# Heavy- and light-chain swaps against a Se/S carrier-like domain

The target is a putative Se/S carrier protein-like domain-containing protein from Clostridiaceae.

Target sequence: MSQQGFYVVVFDSTHHAISAEKQLKKEKIAFNVIPTPREITASCGLSIKFNAEVLGTVQKVVEQENIAVKGVYIIEKLHDRKRVTQVS

Starting antibody, heavy and light variable domains: VH: EVQLVQSGAEVKKPGASVKVSCKASGYTITDSFMYWVRQAPGQGLEWIGEIAPKTGKTNFNEKFKSRATLTVDTSTSTAYLELSSLRSEDTAVYYCARGLTFDYWGQGTLVTVSS VL: DIQMTQSPSSLSASVGDRVTITCKASQNIYANLAWFQQKPGKAPKGLIYSAKKLESGVPSRFSGSGSGTDFTLTISSLQPEDFATYYCQQHNPNSITFGQGTKVEIK

The two are predicted to dock like this:
């Protein structure tokens, strides 16, 4: 089945958000930095957006590099609203 | 330029241990995961394990988990693989490789295990 | 564990031939597949990562395609330096497996 949304990893620490961006870039993982979606309460206004293809790899990187995250969420576009579901 | 330079060939008896080094230059060793792979003579490539040098966290192929130890000394920019309880089937060339894409490889270290 | 099966195990080809090597994963690995070239006595060299992205310095005659379980490495016009053994590799979290290799020999 094709993916109908995107994933975002969200932080409460700017330090950890920056560390995640740097490490993912060095490992050639496809991602974008975006403003934290308004539906998600977080202390850090930056989040990392990525596709399902790299979900497991992103989780591995943040876990093994001791990068603290608030959570990983899937964001799906419904007819007239977004659905935000925490997946870890 | 990125280089991974490994220690020299080793000859060991069954039951012994071996420790292979991999010295990194041309980048900061904590910037990438380090992987270990081996290749028995005339055979294909086999993943042993990986280490995140910044944290020391490791992940192993289950086949090697009980016998392999991965470490990094950041002060010397050197990664190490130690393999214990050696058997003749552990005879292989052992490689270190950098990053999730394996973009740079060491030259290989031949470990020969014979009685 | 994810098994990677390459086809063929070996092939003979002439300079200028189009060469196709396939790799099949035992389960969905998305595009998390790399291709490596290895010459005798040398360490492997990366050719393609993420199924289709060329590593720096790799000639454009190499291309990769596929996603999910079925992947292909193509050499559009074989050159003398391309006679080697080729390996696919999957990198799903906490697991790395290589295909058994495909030896490309001169005819």
């Amino acid at each position: 089945m094709s993916q109908q949304g995107f994933y975002v990893v969200v932080f409460d620490s700017t330090h950890h958000a920056i560390s995640a961006e740097k490490q993912l870039k060095k490992e050639k993982i496809a991602f974008n930095v975006i403003p934290t979606p308004r539906e998600i309460t977080a202390s850090c206004g930056l989040s990392i957006k990525f596709n399902a293809e790299v979900l497991g790899t992103v989780q591995k990187v943040v876990e093994q590099e001791n990068i603290a995250v608030k959570g990983v969420y899937i964001i799906e576009k419904l007819h007239d609203r977004k659905r935000v579901t925490q997946v870890s | 330029e990125v280089q991974l330079v490994q220690s020299g060939a080793e000859v060991k008896k069954p039951g012994a241990s071996v420790k292979v080094s991999c010295k990194a230059s041309g980048y900061t060793i904590t910037d990438s995961f380090m992987y270990w792979v081996r290749q028995a003579p005339g055979q294909g490539l086999e993943w042993i394990g990986e280490i995140a040098p910044k944290t020391g966290k490791t992940n192993f192929n289950e086949k090697f988990k009980s016998r392999a130890t991965l470490t990094v000394d950041t002060s010397t920019s050197t990664a190490y693989l130690e393999l214990s309880s050696l058997r003749s089937e552990d005879t292989a060339v052992y490689y270190c490789a950098r990053g999730l894409t394996f973009d740079y490889w060491g030259q290989g270290t031949l470990v020969t295990v014979s009685s | 564990d994810i098994q990677m099966t390459q086809s063929p195990s070996s092939l003979s080809a002439s300079v200028g031939d189009r060469v196709t090597i396939t790799c099949k994963a035992s389960q969905n690995i998305y595009a998390n597949l790399a291709w490596f070239q290895q010459k005798p006595g040398k360490a492997p060299k990366g050719l393609i990562y993420s199924a289709k992205k060329l590593e720096s310095g790799v000639p454009s005659r190499f291309s990769g395609s596929g996603s999910g379980t079925d992947f292909t490495l193509t050499i559009s016009s074989l050159q003398p330096e391309d006679f080697a053994t080729y390996y696919c590799q999957q990198h799903n979290p906490n697991s790395i497996t290589f295909g058994q290799g495909t030896k490309v020999e001169i005819k």

The structures and the outcomes below are all computed: each verdict reflects how a structure prediction model sees the interface, and none is a lab measurement.

## 1. Heavy D31S

The first variant swaps D31 for serine in CDR-H1 of the heavy chain (numbering is sequential along each chain). It is predicted to weaken binding, so the starting antibody remains the current lead. There, heavy D31 makes a backbone H-bond to the target's Q23, while its side chain packs against the target's K26 and forms a salt bridge with it. With S31 the model gives no placement it trusts, so the new contacts are unknown. A likely reason is that serine is too small to cover K26 in the same way.

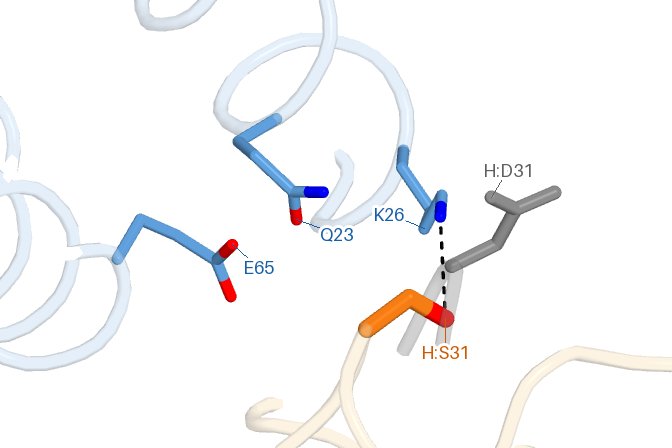
Heavy D31S near target residues Q23, K26 and E65, with the old side chain in gray, the new one in orange and the target in blue. These views use one predicted model apiece and draw its polar contacts as dashes; the text goes by what most predictions agree on, which may be fewer bonds.

## 2. Heavy S32D

Next door in CDR-H1, this variant swaps heavy S32 for aspartate. Binding is predicted to be much weaker, and the swap is dropped. In the current lead, S32 only grazes the target's Q23 and E27. The model cannot settle on a pose for D32. The plausible problem is charge: aspartate brings a negative group close to E27, which is itself acidic.

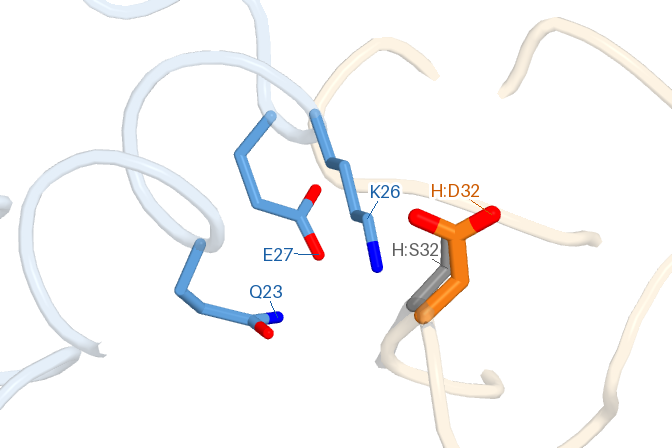
Heavy S32D laid onto the earlier design's pose, with target residues Q23, K26 and E27.

## 3. Heavy T30I + S32A + T58A

Three heavy-chain swaps come together here: T30I and S32A in CDR-H1, and T58A in CDR-H2. The combination is predicted to impair binding severely, and the current lead stands. Beforehand, T30 has no lasting contact with the target, S32 lightly touches Q23 and E27, and T58 lightly touches Q64. None of the three new residues is placed with confidence. All three swaps remove a hydroxyl group, which may suit this polar surface poorly, but the variant cannot say which one matters most.

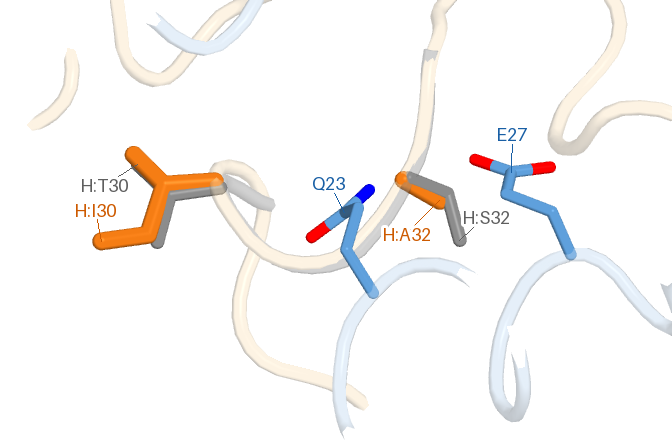
Heavy T30I and S32A laid onto the earlier design's pose, with target residues Q23 and E27.

## 4. Heavy F33S

This variant swaps heavy F33, also in CDR-H1, for serine. It is predicted to weaken binding by a wide margin, and F33 stays. In the current lead, the phenylalanine ring packs across the target's K60, V61, Q64 and E65, and the residue's backbone H-bonds to E27. No reliable pose emerges for S33. As this is a single swap, the loss belongs to position 33, probably because serine is far too small to replace the ring's packing.

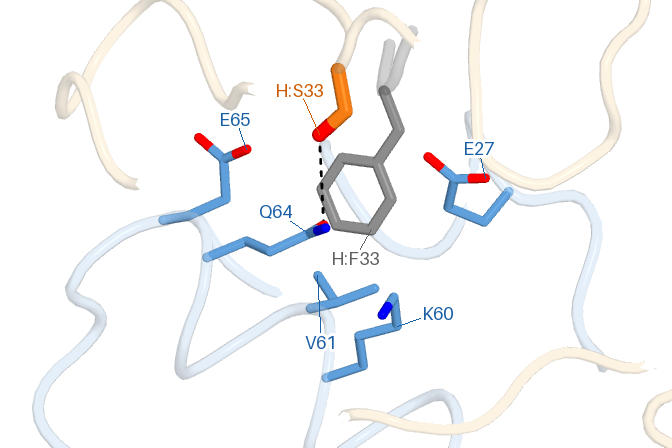
Heavy F33S near target residues E27, K60, V61, Q64 and E65.

## 5. Heavy A52S

Here heavy A52 in CDR-H2 becomes serine. The swap is predicted to strengthen binding, so S52 is carried forward in a new current lead. The old alanine packs on the target's Q64; the new serine H-bonds to E65 instead. Serine is barely larger than alanine but polar, so it can plausibly gain that bond without crowding the helix.

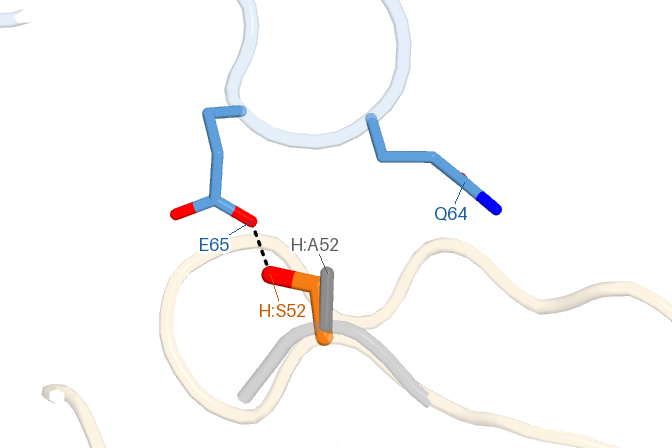
Heavy A52S near target residues Q64 and E65.

## 6. Heavy F33I + Y35F

Two CDR-H1 swaps are paired: F33I and Y35F, both in the heavy chain. Together they are predicted to impair binding heavily, and neither is kept. F33 has the broad packing and the backbone H-bond to E27 described above, while Y35 only brushes the target's K60. The model offers no dependable pose for I33 or F35. Isoleucine is greasy but lacks an aromatic ring, which may be why it cannot stand in for F33, though the loss of Y35's hydroxyl could contribute too.

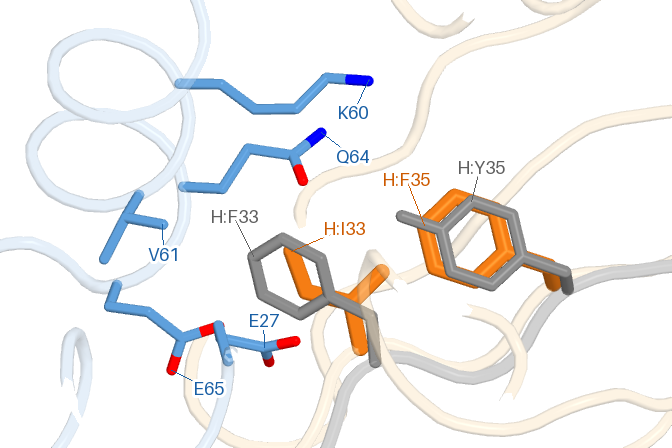
Heavy F33I and Y35F near target residues E27, K60, V61, Q64 and E65.

## 7. Light A31G + N94Y

Moving to the light chain, this variant joins A31G in CDR-L1 to N94Y in CDR-L3. The pair is predicted to improve binding, and both swaps join the current lead. Residue 31 touches the target's E53 only lightly, before and after. Residue 94 changes more: N94 has no steady contact, whereas Y94 packs on K60 and H-bonds to E63. That makes the larger, aromatic tyrosine the likelier source of the gain, but the swaps are not tested apart.

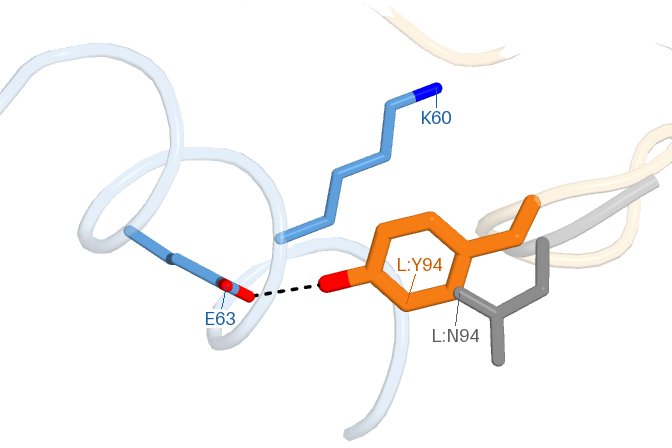
Light N94Y near target residues K60 and E63.

## 8. Heavy G99Y + light N32Y

This variant puts a tyrosine in each chain: G99Y in CDR-H3 of the heavy chain and N32Y in CDR-L1 of the light chain. Predicted binding drops sharply, and the current lead is unchanged. Heavy G99 sits lightly against the target's E27, and the side chain of light N32 H-bonds to the backbone of E53. Neither tyrosine gets a confident placement. Both are much bulkier than the residues they replace, so crowding is a fair guess, with no way to divide the blame.

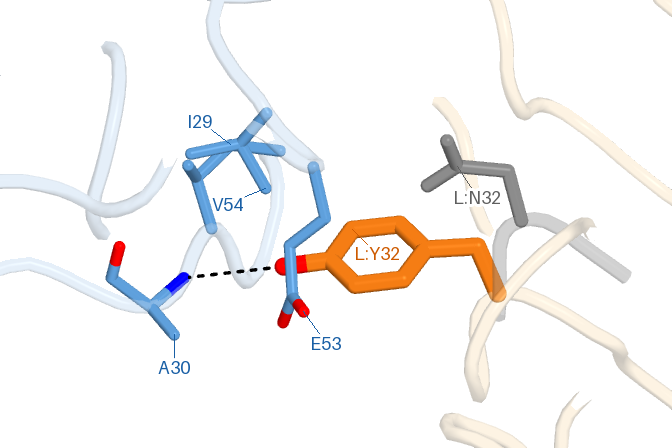
Light N32Y near target residues I29, A30, E53 and V54.

## 9. Heavy L100I + F102M

Two CDR-H3 swaps in the heavy chain, L100I and F102M, make up this variant. It is predicted to strengthen binding, and both are carried forward. I100 keeps the backbone H-bond to the target's E27 and the packing on it, but gives up L100's packing on I29. Position 102 has no steady contact with either residue. Between them, the unchanged heavy T101 gains an H-bond to K28. These contacts explain the improvement only in part, and the two swaps cannot be separated.

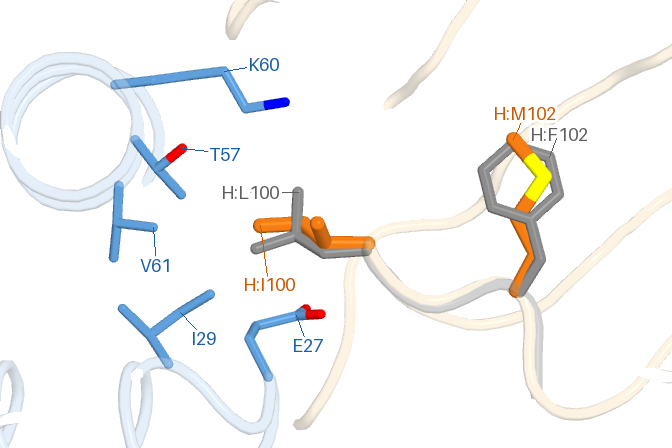
Heavy L100I and F102M near target residues E27, I29, T57, K60 and V61.

## 10. Heavy F33L + S52Y

Here F33L in CDR-H1 is combined with S52Y in CDR-H2, both in the heavy chain. Binding is predicted to be far weaker, and the current lead holds. The whole pose shifts. L33 still packs on the target's K60 but trades its backbone H-bond to E27 for one to Q64. Y52 packs on K60, E63 and Q64, losing the serine's H-bond to E65. Heavy K54 now packs on N66, and heavy K57 gains packing and a salt bridge with E63, yet heavy D31 loses every contact with Q23 and K26. The new contacts apparently do not repay the lost ones.

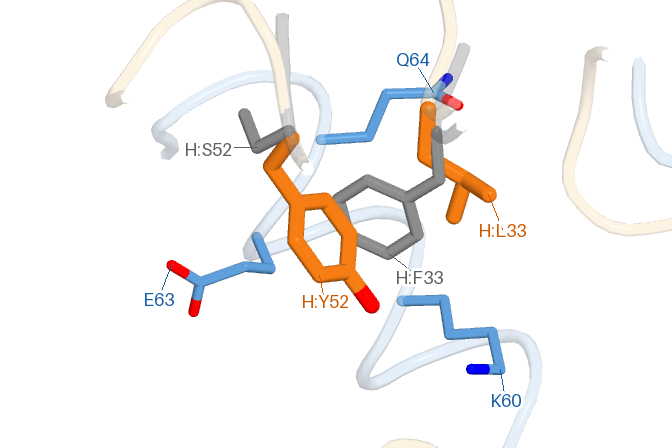
Heavy F33L and S52Y in the new pose, with the old binder laid onto it and target residues K60, E63 and Q64.

## 11. Heavy S32R + F33Q + T55Y

Three heavy-chain swaps arrive at once: S32R and F33Q in CDR-H1, and T55Y in CDR-H2. The set is predicted to weaken binding greatly, and none is retained. In the current lead, S32 lightly touches the target's Q23, K26 and E27; F33 supplies its wide packing; and the side chain of T55 H-bonds to the backbone of Q64 while packing on E65 and N66. The model finds no trustworthy pose for the replacements. Losing the aromatic ring at 33 is a probable contributor, but the other two swaps may matter as well.

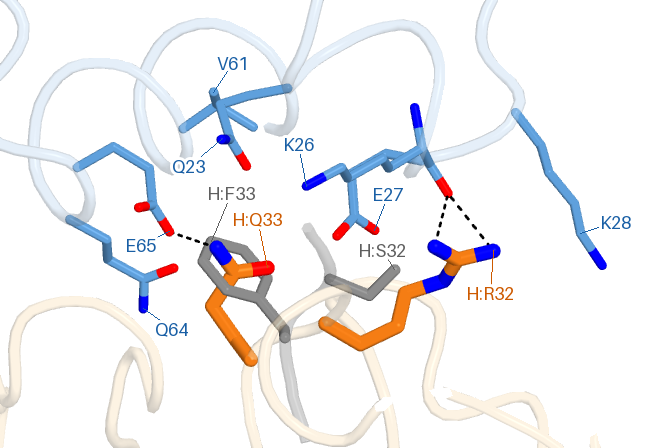
Heavy S32R and F33Q near target residues Q23, K26, E27, K28, V61, Q64 and E65.

## 12. Heavy D31Q + S32N + light Y94W

This variant combines D31Q and S32N in CDR-H1 of the heavy chain with Y94W in CDR-L3 of the light chain. It is predicted to improve binding, and all three swaps enter the current lead. Q31 loses the salt bridge with the target's K26 but keeps packing on it, along with the backbone H-bond to Q23. N32 does much more than serine did: its side chain H-bonds to E27 and to the backbone of K26, and it packs on E27. W94 packs on K60 and Q64, giving up tyrosine's H-bond to E63. Elsewhere, heavy T58 gains a backbone H-bond to Q64, while heavy F33 loses its packing on E65 and light H91 its H-bond to K60. Asparagine, polar but uncharged, seems well suited to sit beside E27, though the gain belongs to the trio.

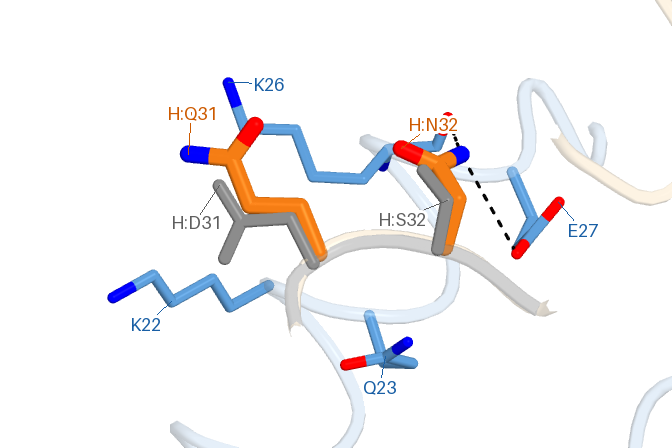
Heavy D31Q and S32N near target residues K22, Q23, K26 and E27.

## 13. Heavy S52R + G99A

Heavy S52R in CDR-H2 is paired with heavy G99A in CDR-H3. The pair is predicted to impair binding badly, and S52 and G99 both stay. S52 H-bonds to the target's E65, and G99 lightly touches E27. Neither new residue is placed with any confidence. Arginine might look attractive beside an acid, but its length may be too much for a spot that serine fills; the role of A99 remains open.

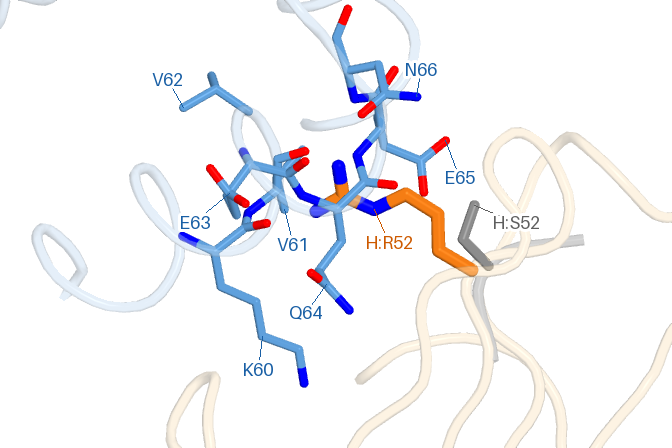
Heavy S52R laid onto the earlier design's pose, with target residues K60, V61, V62, E63, Q64, E65 and N66.

## 14. Heavy Q31E + F33N

Two CDR-H1 swaps in the heavy chain, Q31E and F33N, form this variant. It is predicted to weaken binding, and the current lead is kept. E31 holds on to Q31's contacts and adds a salt bridge with the target's K26. N33 keeps the backbone H-bond to E27 and gains an H-bond to Q64, but the packing on E27, K60, V61 and Q64 disappears. Light W94 picks up packing on E63, and heavy T58 loses its backbone H-bond to Q64. The lost aromatic packing probably outweighs the added charge pair.

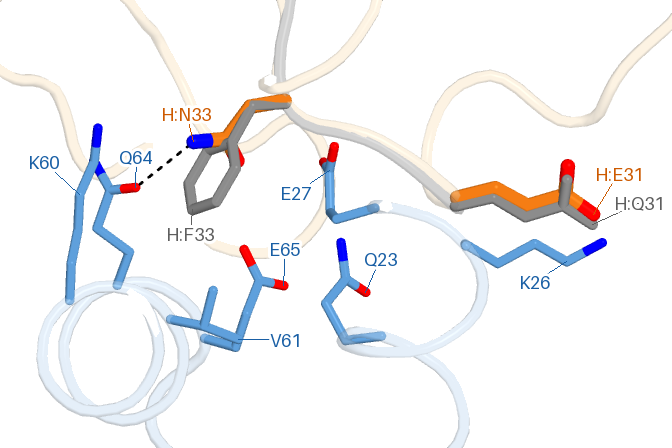
Heavy Q31E and F33N near target residues Q23, K26, E27, K60, V61, Q64 and E65.

## 15. Heavy Q31D + I100A

The last variant joins Q31D in CDR-H1 to I100A in CDR-H3, both in the heavy chain. It is predicted to weaken binding, so neither is adopted. D31 regains the salt bridge with the target's K26 and keeps the other contacts. A100 retains the backbone H-bond to E27 and some packing there, though alanine's smaller side chain presumably covers less of it. Heavy F33 regains packing on E65, but heavy N32 loses its H-bond to E27. The contacts are mixed and do not settle which swap is at fault.

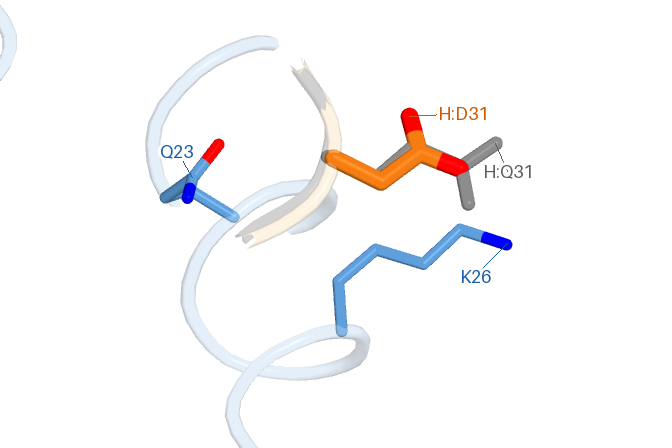
Heavy Q31D near target residues Q23 and K26.

## The overall best

The best design is the variant from trial 12, predicted to bind far more strongly than the starting antibody. It carries D31Q, S32N, A52S, L100I and F102M in the heavy chain, and A31G and N94W in the light chain.

Final antibody, heavy and light variable domains: VH: EVQLVQSGAEVKKPGASVKVSCKASGYTITQNFMYWVRQAPGQGLEWIGEISPKTGKTNFNEKFKSRATLTVDTSTSTAYLELSSLRSEDTAVYYCARGITMDYWGQGTLVTVSS VL: DIQMTQSPSSLSASVGDRVTITCKASQNIYGNLAWFQQKPGKAPKGLIYSAKKLESGVPSRFSGSGSGTDFTLTISSLQPEDFATYYCQQHNPWSITFGQGTKVEIK

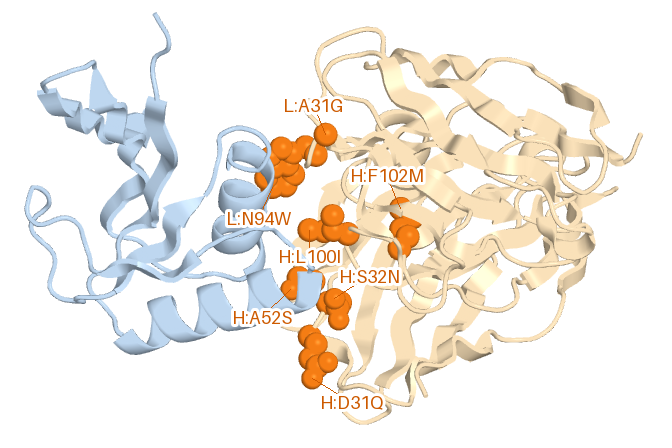
The whole final complex, with the target in pale blue, the binder in pale orange and the side chains that differ from the start as orange spheres.

## What this target wants from a binder

The predictions favor a large aromatic at heavy 33, packed against the helix around K60, V61 and Q64. Serine alone is costly there, and isoleucine, leucine, glutamine and asparagine all appear in losing combinations. At heavy 32, beside E27, they favor a neutral, polar asparagine and warn against aspartate. Heavy 31 seems to need enough side chain to cover K26; glutamine does this in the best design, and restoring an acid does not rescue the variants that include it.

Heavy 52 favors a small, polar serine, while tyrosine and arginine both appear in failed pairs. Glycine at heavy 99 looks worth keeping, with the same caveat. Heavy 100 does well with isoleucine, and alanine looks less promising. On the light chain, an aromatic at 94 reaches K60, and N32 is best left to hold the backbone of E53.

The target's lysines also meet acids that are never swapped: heavy E50 pairs with K60, and heavy D103 and light E55 pair with K28. Keeping them is sensible, though only their modelled contacts support it.